Side-chain edits in a minibinder against NifW

The target was the nitrogenase-stabilizing/protective protein NifW from Gammaproteobacteria: MNFEEDLESLESAEDFLDYFKLEYDPKVVHVNRLHILQRFHNYLNQGAETMPEDEEAKHAVYKRLMEQAYQDFVVSDALTEKVFKVFHMHEPQTTFVPIEGLFKK

The starting design was a 91-residue minibinder: GDEEEAADLAEIAPKPGDDAQVKELIVIALDMLGDFAGAPPRDRRRARRLARRYIRMVARSKNQRLRERLSDRLLVALTKLFIRVIIRMKQ

Here is the predicted structure of the unmutated complex.
């Protein structure tokens, strides 16, 4: 229950990902680290009023927000690479308000 | 207040000679500072002071690895401060 103490040791986007035990592609993080952190901050702001009080539930929310912040840039990187190679963008998982909010991601 | 905040933000604003990398960092930092609007005044001031300090350090550095590390440290510091604000306001 020492999340605030654990925060003091975190010094990079990679440290946050490692702390939450999230798998990630180091190249994606290296290229996008500032934007990943910016996105995480924005998600924290959007969720601040509804943050659960239970410590385990709270930790899970932070983990999910960090995971989503990272994932937002995995797809962007993949699309960029495919644009250079083969243009397979026409098979995206989603392009508008899909049913993703109805299922766990 | 508003006058102190405006003065701090003016010191963060882009200066002649700032390159594209520094200008991008300023934009990102200002966006994140906006998220502190509901935070206590001392936390808002601390966030602005972190941004001013690190942006100036990045702008003065010619070492690209150091510039990237300082930029990363700024955003991490802002994120950590914001998390602590959320925790204190919820507890």
């Amino acid at each position: 229950m020492n999340f605030e103490e654990d925060l003091e040791s975190l010094e990079s986007a990679e440290d946050f990902l490692d702390y939450f035990k999230l798998e990630y592609d180091p190249k994606v993080v290296h290229v996008n680290r500032l934007h990943i952190l910016q996105r995480f901050h924005n998600y924290l702001n959007q969720g601040a009023e509804t943050m659960p009080e239970d410590e385990e539930a709270k930790h899970a929310v932070y983990k999910r927000l960090m995971e989503q912040a990272y994932q937002d840039f995995v797809v962007s990187d993949a699309l960029t690479e495919k644009v250079f190679k083969v243009f397979h963008m026409h098979e995206p998982q989603t392009t508008f308000v899909p049913i993703e909010g109805l299922f766990k991601k | 207040g508003d006058e102190e905040e405006a003065a701090d933000l003016a010191e963060i604003a882009p200066k002649p000679g700032d390159d594209a990398q520094v200008k991008e960092l300023i934009v990102i930092a200002l966006d994140m500072l906006g998220d502190f609007a509901g935070a206590p005044p001392r936390d808002r001031r601390r966030a602005r002071r972190l941004a001013r300090r690190y942006i100036r350090m990045v702008a003065r550095s010619k070492n690209q690895r150091l510039r990237e590390r300082l930029s990363d440290r700024l955003l991490v510091a802002l994120t950590k401060l914001f998390i602590r604000v959320i925790i204190r306001m919820k507890q």

The site was a largely helical face of NifW, with a nonpolar stretch formed by F3, L7, F16, L34, L37, F40 and L44. Binder helix 4 ran along this stretch, from target R33 at one end to target M51 at the other. Binder helix 2 lay beside it, against a polar row made of target H35, Q38, H41 and N45.

Nothing here was measured: the structures and the effects on binding were all computed predictions. Each variant was made from the best design so far, called the template, and compared with it.

The first variant was I28Y+L78N. Binder I28, on helix 2, rested against target H35 and Q38, while L78, on helix 4, only grazed target H41. Predicted affinity was far lower. The tyrosine added a contact with target L34 and a hydrogen bond to H35, and the asparagine stayed marginal, but binder E24 lost its own bond to H35 and binder M32 came off target Q38. The ring may have disturbed its neighbours, or asparagine may have weakened helix 4; the two effects could not be separated.

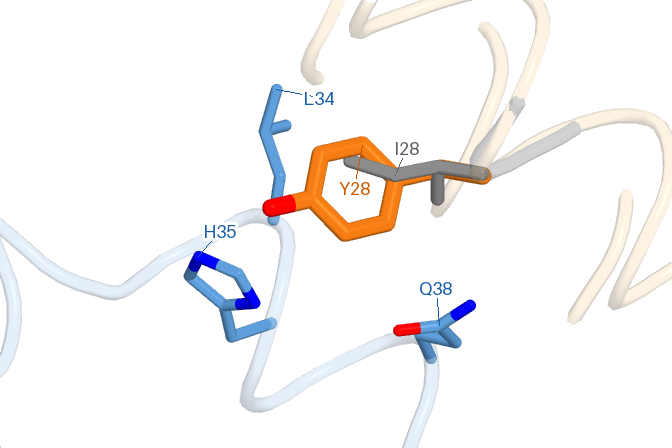
I28Y beside target L34, H35 and Q38, with the old binder laid onto the new pose, the old side chain gray, the new one orange and target residues blue. The close-ups each come from a single predicted structure, whose polar contacts are dashed; only those that persist from model to model count as bonds in the text.

L75Y replaced a helix 4 leucine that sat against target L34 and L37. This variant was a far poorer predicted binder. The tyrosine still met both leucines, and contacts even appeared elsewhere, but binder S71 lost touch with target L34. The ring was probably too bulky for the helix to seat well here.

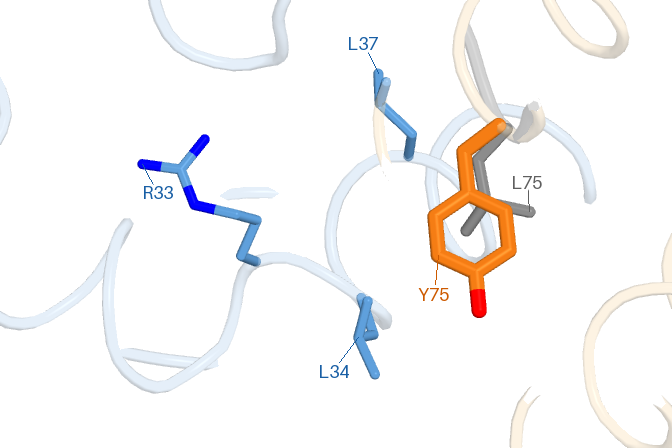
L75Y with target R33, L34 and L37.

Farther along helix 4, I86W changed an isoleucine that touched target L44 and A48. Predicted affinity came out lower. The tryptophan kept A48 and reached target M51 and Y62, but left L44, and binder K80 lost its hydrogen bond to the backbone of target L7. The longer reach apparently did not make up for the isoleucine's fit.

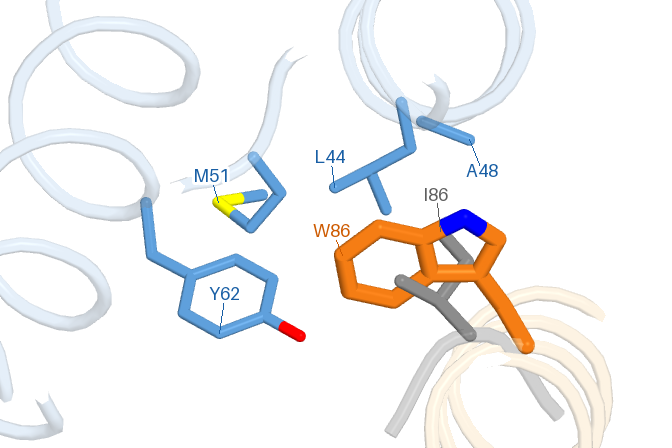
I86W with target L44, A48, M51 and Y62.

D31K+F36L altered helix 2, where D31 hydrogen-bonded to target Q38 and F36 leaned on target H41. Predicted affinity was about the same, and the edits were not kept. The lysine bonded to target N42 instead, the leucine had no lasting partner, and nonpolar contacts were both gained and lost elsewhere. Either these positions were tolerant or the changes offset each other.

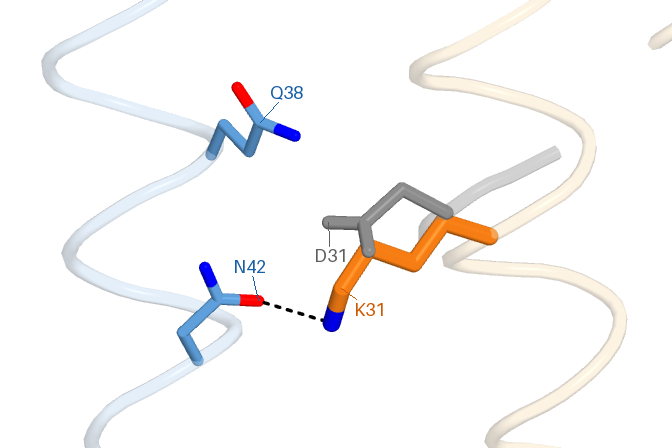
D31K with target Q38 and N42.

In L75Q+R84E, the leucine against target L34 and L37 became polar, and an arginine that only brushed target E4, L7 and E8 became acidic. The result was a much poorer predicted binder. The glutamine stayed against both leucines and bonded to the backbone of L34, while the glutamate made no steady contact. Binder I28, S71 and I83 lost target H35, L34 and F3, respectively. Burying an amide among leucines was a plausible cost, although this pair alone could not establish that.

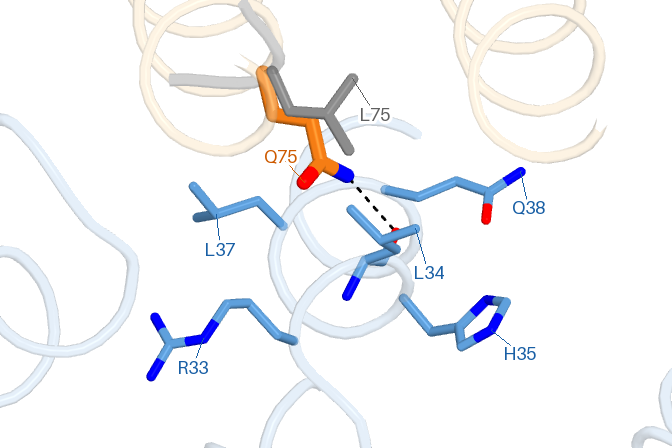
L75Q with target R33, L34, H35, L37 and Q38.

R84K kept the positive charge on that same binder residue, at the fringe of target E4, L7 and E8. Predicted affinity was essentially unchanged, so the starting design remained the template. The lysine formed a salt bridge with target E8, but exposed ion pairs compete with water, which may be why it brought no gain.

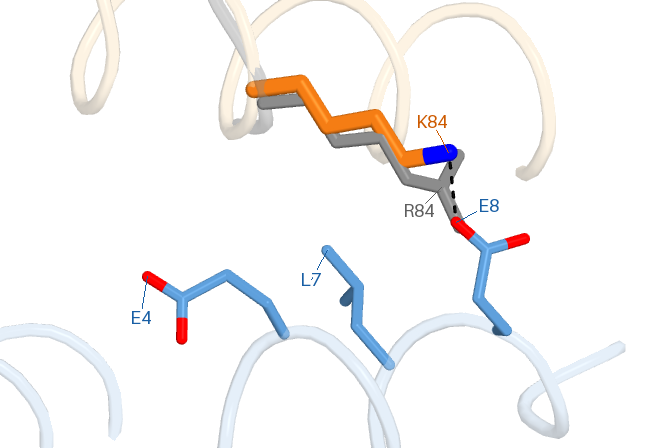
R84K with target E4, L7 and E8.

T79Q lengthened a threonine in the middle of helix 4 that lay against target F40. Predicted affinity was far lower. The variant could not be placed on the target with confidence, so there were no new contacts to interpret. Judging from the template, the position probably had too little room for a longer side chain.

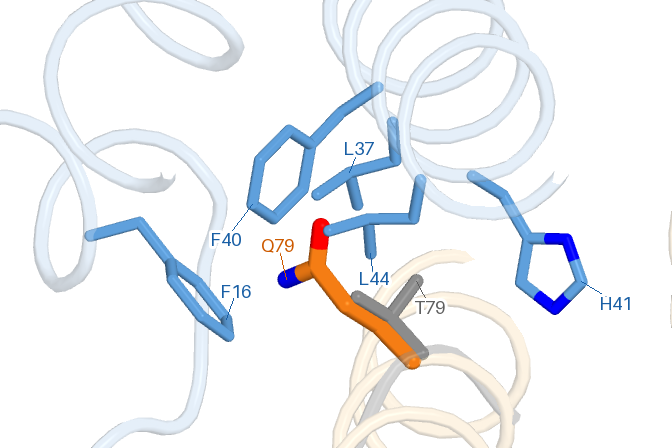
T79Q laid onto the earlier design's pose, with target F16, L37, F40, H41 and L44.

E24R+I28Y changed neighbouring turns of helix 2, where E24 hydrogen-bonded to target H35 and I28 touched H35 and Q38. The pair made a poorer predicted binder. The arginine found no stable partner, while the tyrosine again contacted target L34, H35 and Q38 and bonded to H35. Both variants carrying I28Y had lost ground, which cast suspicion on it, but neither tested it alone.

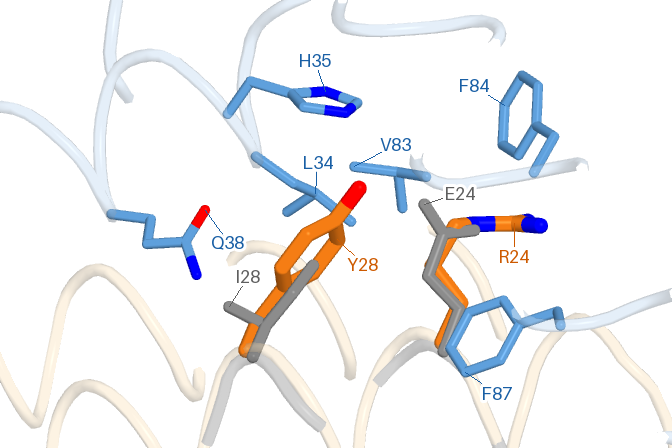
E24R+I28Y with target L34, H35, Q38, V83, F84 and F87, the old binder laid onto the new pose.

L75V shortened the binder leucine facing target L34 and L37. Predicted affinity was higher, and this variant became the template. The valine held both contacts, and others formed on both helices: binder I28 reached target L34, binder T79 reached target F16, and binder D35 hydrogen-bonded to target N42. A smaller side chain that was still nonpolar seemed to let the whole binder settle more closely.

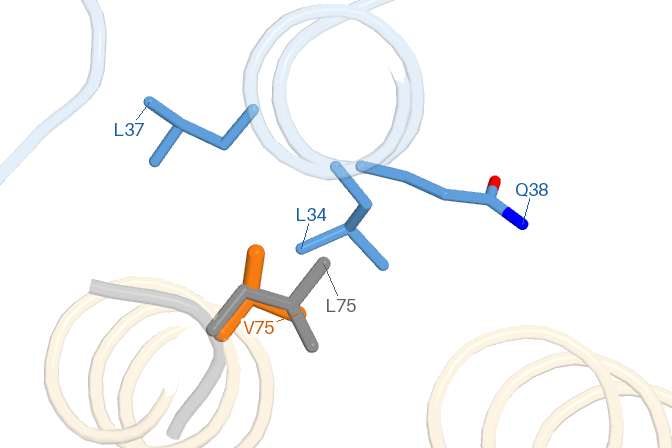
L75V with target L34, L37 and Q38.

K80I+F82Y came next. In the template, binder K80 hydrogen-bonded to the backbone of target L7, E8 and L10, lay along L7 and L10, and paired with target E11. Binder F82 covered target H41, L44 and N45. The variant had lower predicted affinity. The tyrosine preserved the ring's contacts and added a hydrogen bond to N45, whereas the isoleucine touched only L7. Loss of the lysine's polar network was the likelier cause, though a cost from the tyrosine could not be excluded.

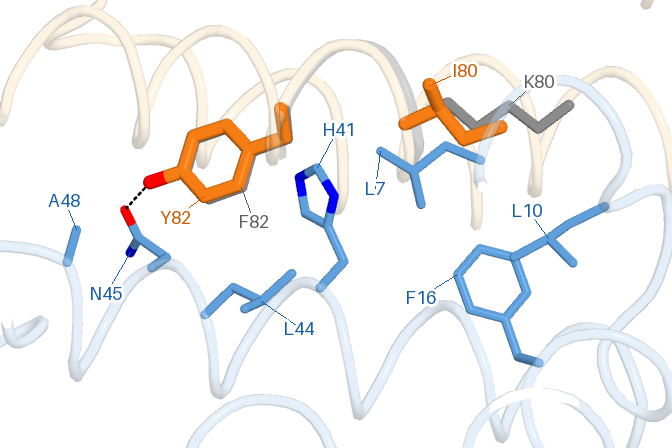
K80I+F82Y with target L7, L10, F16, H41, L44, N45 and A48.

F82L exchanged the binder's ring over target H41, L44 and N45 for an aliphatic side chain. It gave a better predicted binder and joined L75V in the template. The leucine touched the same residues, while binder D35 gained a hydrogen bond to the backbone of target N42, and the backbone of binder L78 gained one to target H41. Removing bulk probably let these polar groups approach each other.

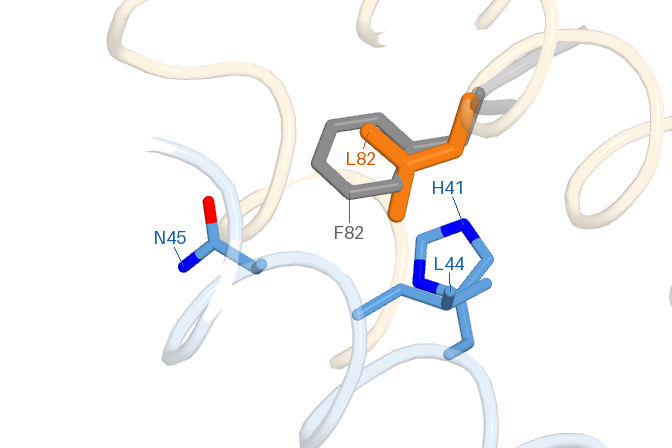
F82L with target H41, L44 and N45.

R84E was then made alone, reversing the binder charge that skimmed target E4, L7 and E8. Predicted affinity hardly moved, and the template kept its arginine. The glutamate had no persistent contact, and binder V76 picked up target F16. Although the template had changed in between, this tolerance suggested that L75Q had been the main liability in L75Q+R84E.

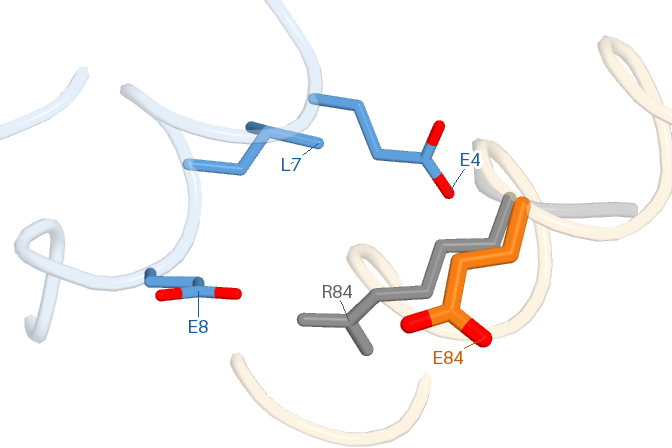
R84E with target E4, L7 and E8.

T79M put a long nonpolar side chain in place of the binder threonine, which by now touched target F16 and F40. This was a far poorer predicted binder. The methionine reached target L37 and H41 as well, but binder V76 lost target S12, binder L82 lost target L44, and binder D35 lost its bond to the backbone of target N42. It probably acted as a wedge. With glutamine also faring badly, size seemed to matter more here than polarity.

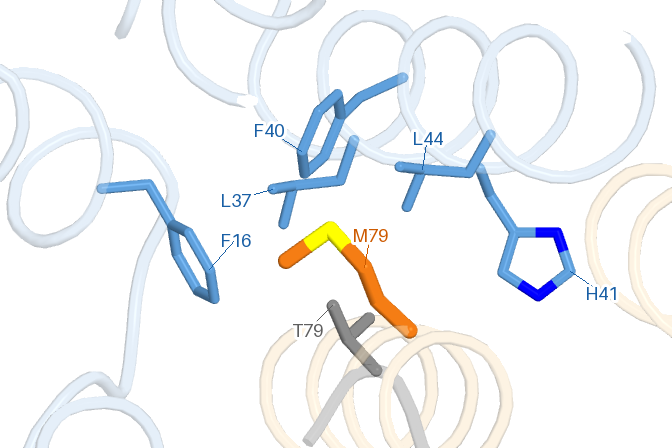
T79M with target F16, L37, F40, H41 and L44.

I87L shifted the branch point of a helix 4 residue resting on target E4. Predicted affinity stayed level, and the edit was not carried forward. The leucine kept E4 and added target K58, while binder K90 lost its hydrogen bond to the backbone of target E49, perhaps an even trade.

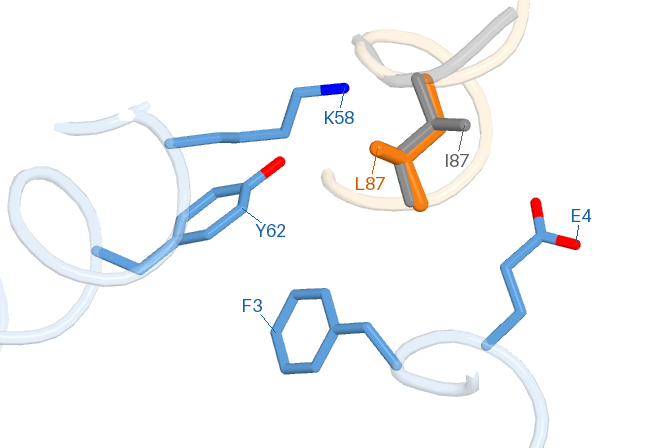
I87L with target F3, E4, K58 and Y62.

L25Y+V75F put an aromatic ring on each interface helix. Binder L25 had only glancing contact with target L34, and V75 sat against L34 and L37. Predicted affinity was much lower. Both rings touched L34, but position 75 lost L37, binder I28 and S71 came off L34, and binder D35 lost its bond to the backbone of target N42. Crowding at position 75 would agree with L75Y, though L25Y may have contributed.

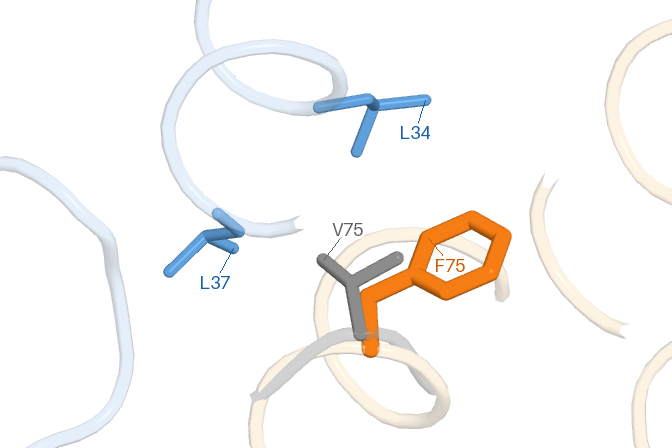
V75F with target L34 and L37.

E24Q removed the charge from the binder glutamate that hydrogen-bonded to target H35. The variant was neither a better nor a poorer predicted binder, and the template stood. The glutamine made only faint contact with H35, so that peripheral bond was apparently worth little.

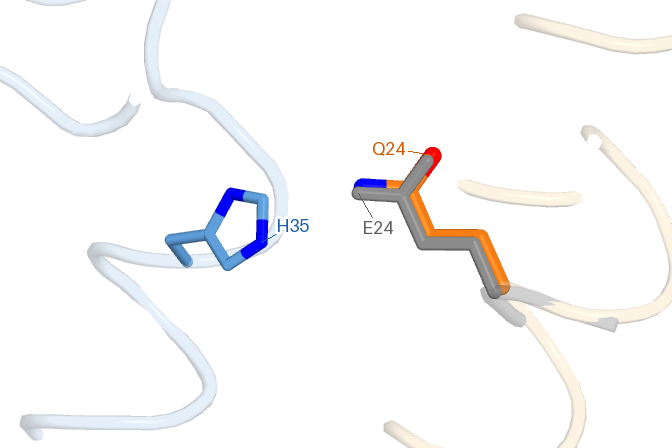
E24Q with target H35.

D72E+K90H edited opposite ends of helix 4. Binder D72 lay against target R33 and formed a salt bridge with it, while K90 touched target M51 and bonded to the backbone of E49 and M51. Predicted affinity was higher, and both edits entered the template. The glutamate kept the salt bridge, reached target S12 and bonded to the backbone of A13, despite approaching the like charge of target E14. The histidine stayed on M51 and bonded to the backbone of target A48. Binder M89 also gained A48, although binder D35 lost its bond to the backbone of target N42. Better anchoring at either end could have explained the gain, and neither edit was tested alone.

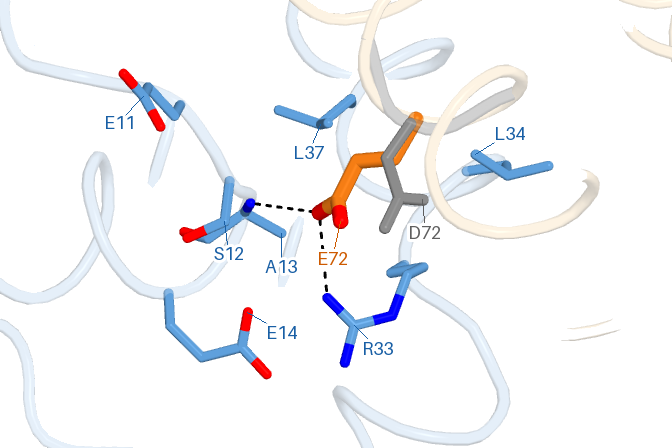
D72E with target E11, S12, A13, E14, R33, L34 and L37.

L78F+L82P changed the middle of helix 4, where the backbone of L78 bonded to target H41 and L82 contacted target H41, L44 and N45. A far poorer predicted binder resulted. The phenylalanine kept the backbone bond, but the proline touched only H41. Binder D31 and D35 lost their bonds to target N42, and binder T79 lost target F16. Proline lacks the amide hydrogen that a helix needs, so distortion was a likely cause, with the share of L78F unknown.

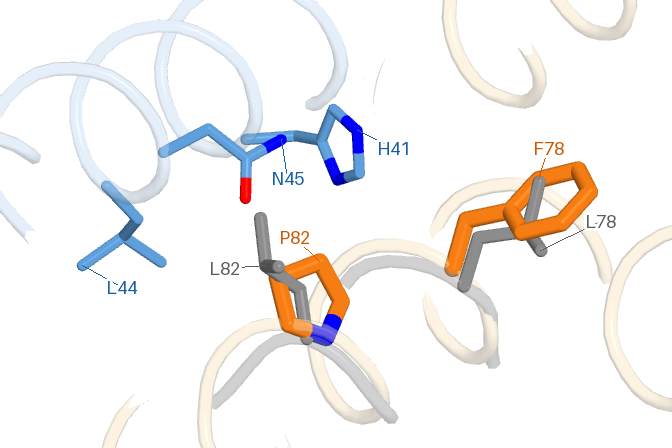
L78F+L82P with target H41, L44 and N45.

The best design overall carried D72E+L75V+F82L+K90H. It was a far better predicted binder than the start, and its interface was modelled with confidence. Its sequence was: GDEEEAADLAEIAPKPGDDAQVKELIVIALDMLGDFAGAPPRDRRRARRLARRYIRMVARSKNQRLRERLSERLVVALTKLLIRVIIRMHQ

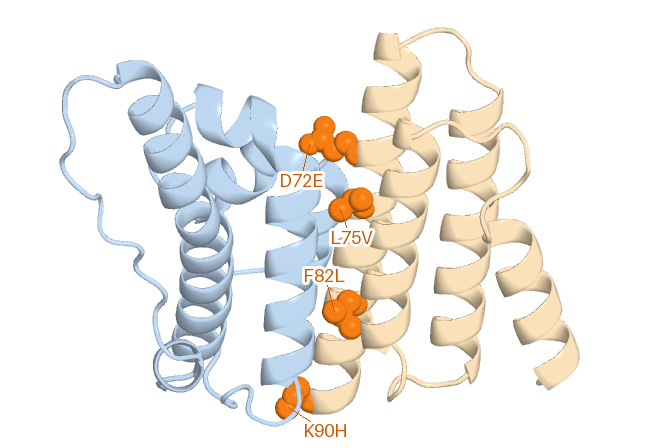
The whole final complex, with the target pale blue, the binder pale orange and the side chains that differ from the start as orange spheres.

Taken together, the predictions favored a binder whose helix 4 lay close along NifW's nonpolar stretch, with modest side chains at the centre. That meant valine at 75 against target L34 and L37, threonine at 79 against target F16 and F40, and leucine at 82 against target H41, L44 and N45. Isoleucine was preferred to tryptophan at 86. Binder I83 sat among target F3, L7, F40, L44 and Y62, but was never varied.

Around this core, the favored designs had polar side chains that reached the target's backbone: glutamate at 72, which also paired with target R33, lysine at 80 and histidine at 90. The evidence for each came only from paired edits. On helix 2, binder D35, also never varied, bonded to target H41, N42 and N45, while binder positions 24, 84 and 87 tolerated the single edits tried. The predictions argued against aromatic and probably polar residues at 75, long side chains at 79, and most likely proline within helix 4 and tyrosine at 28. At the centre of this site, they favored side chains small enough to let their neighbours reach the target too.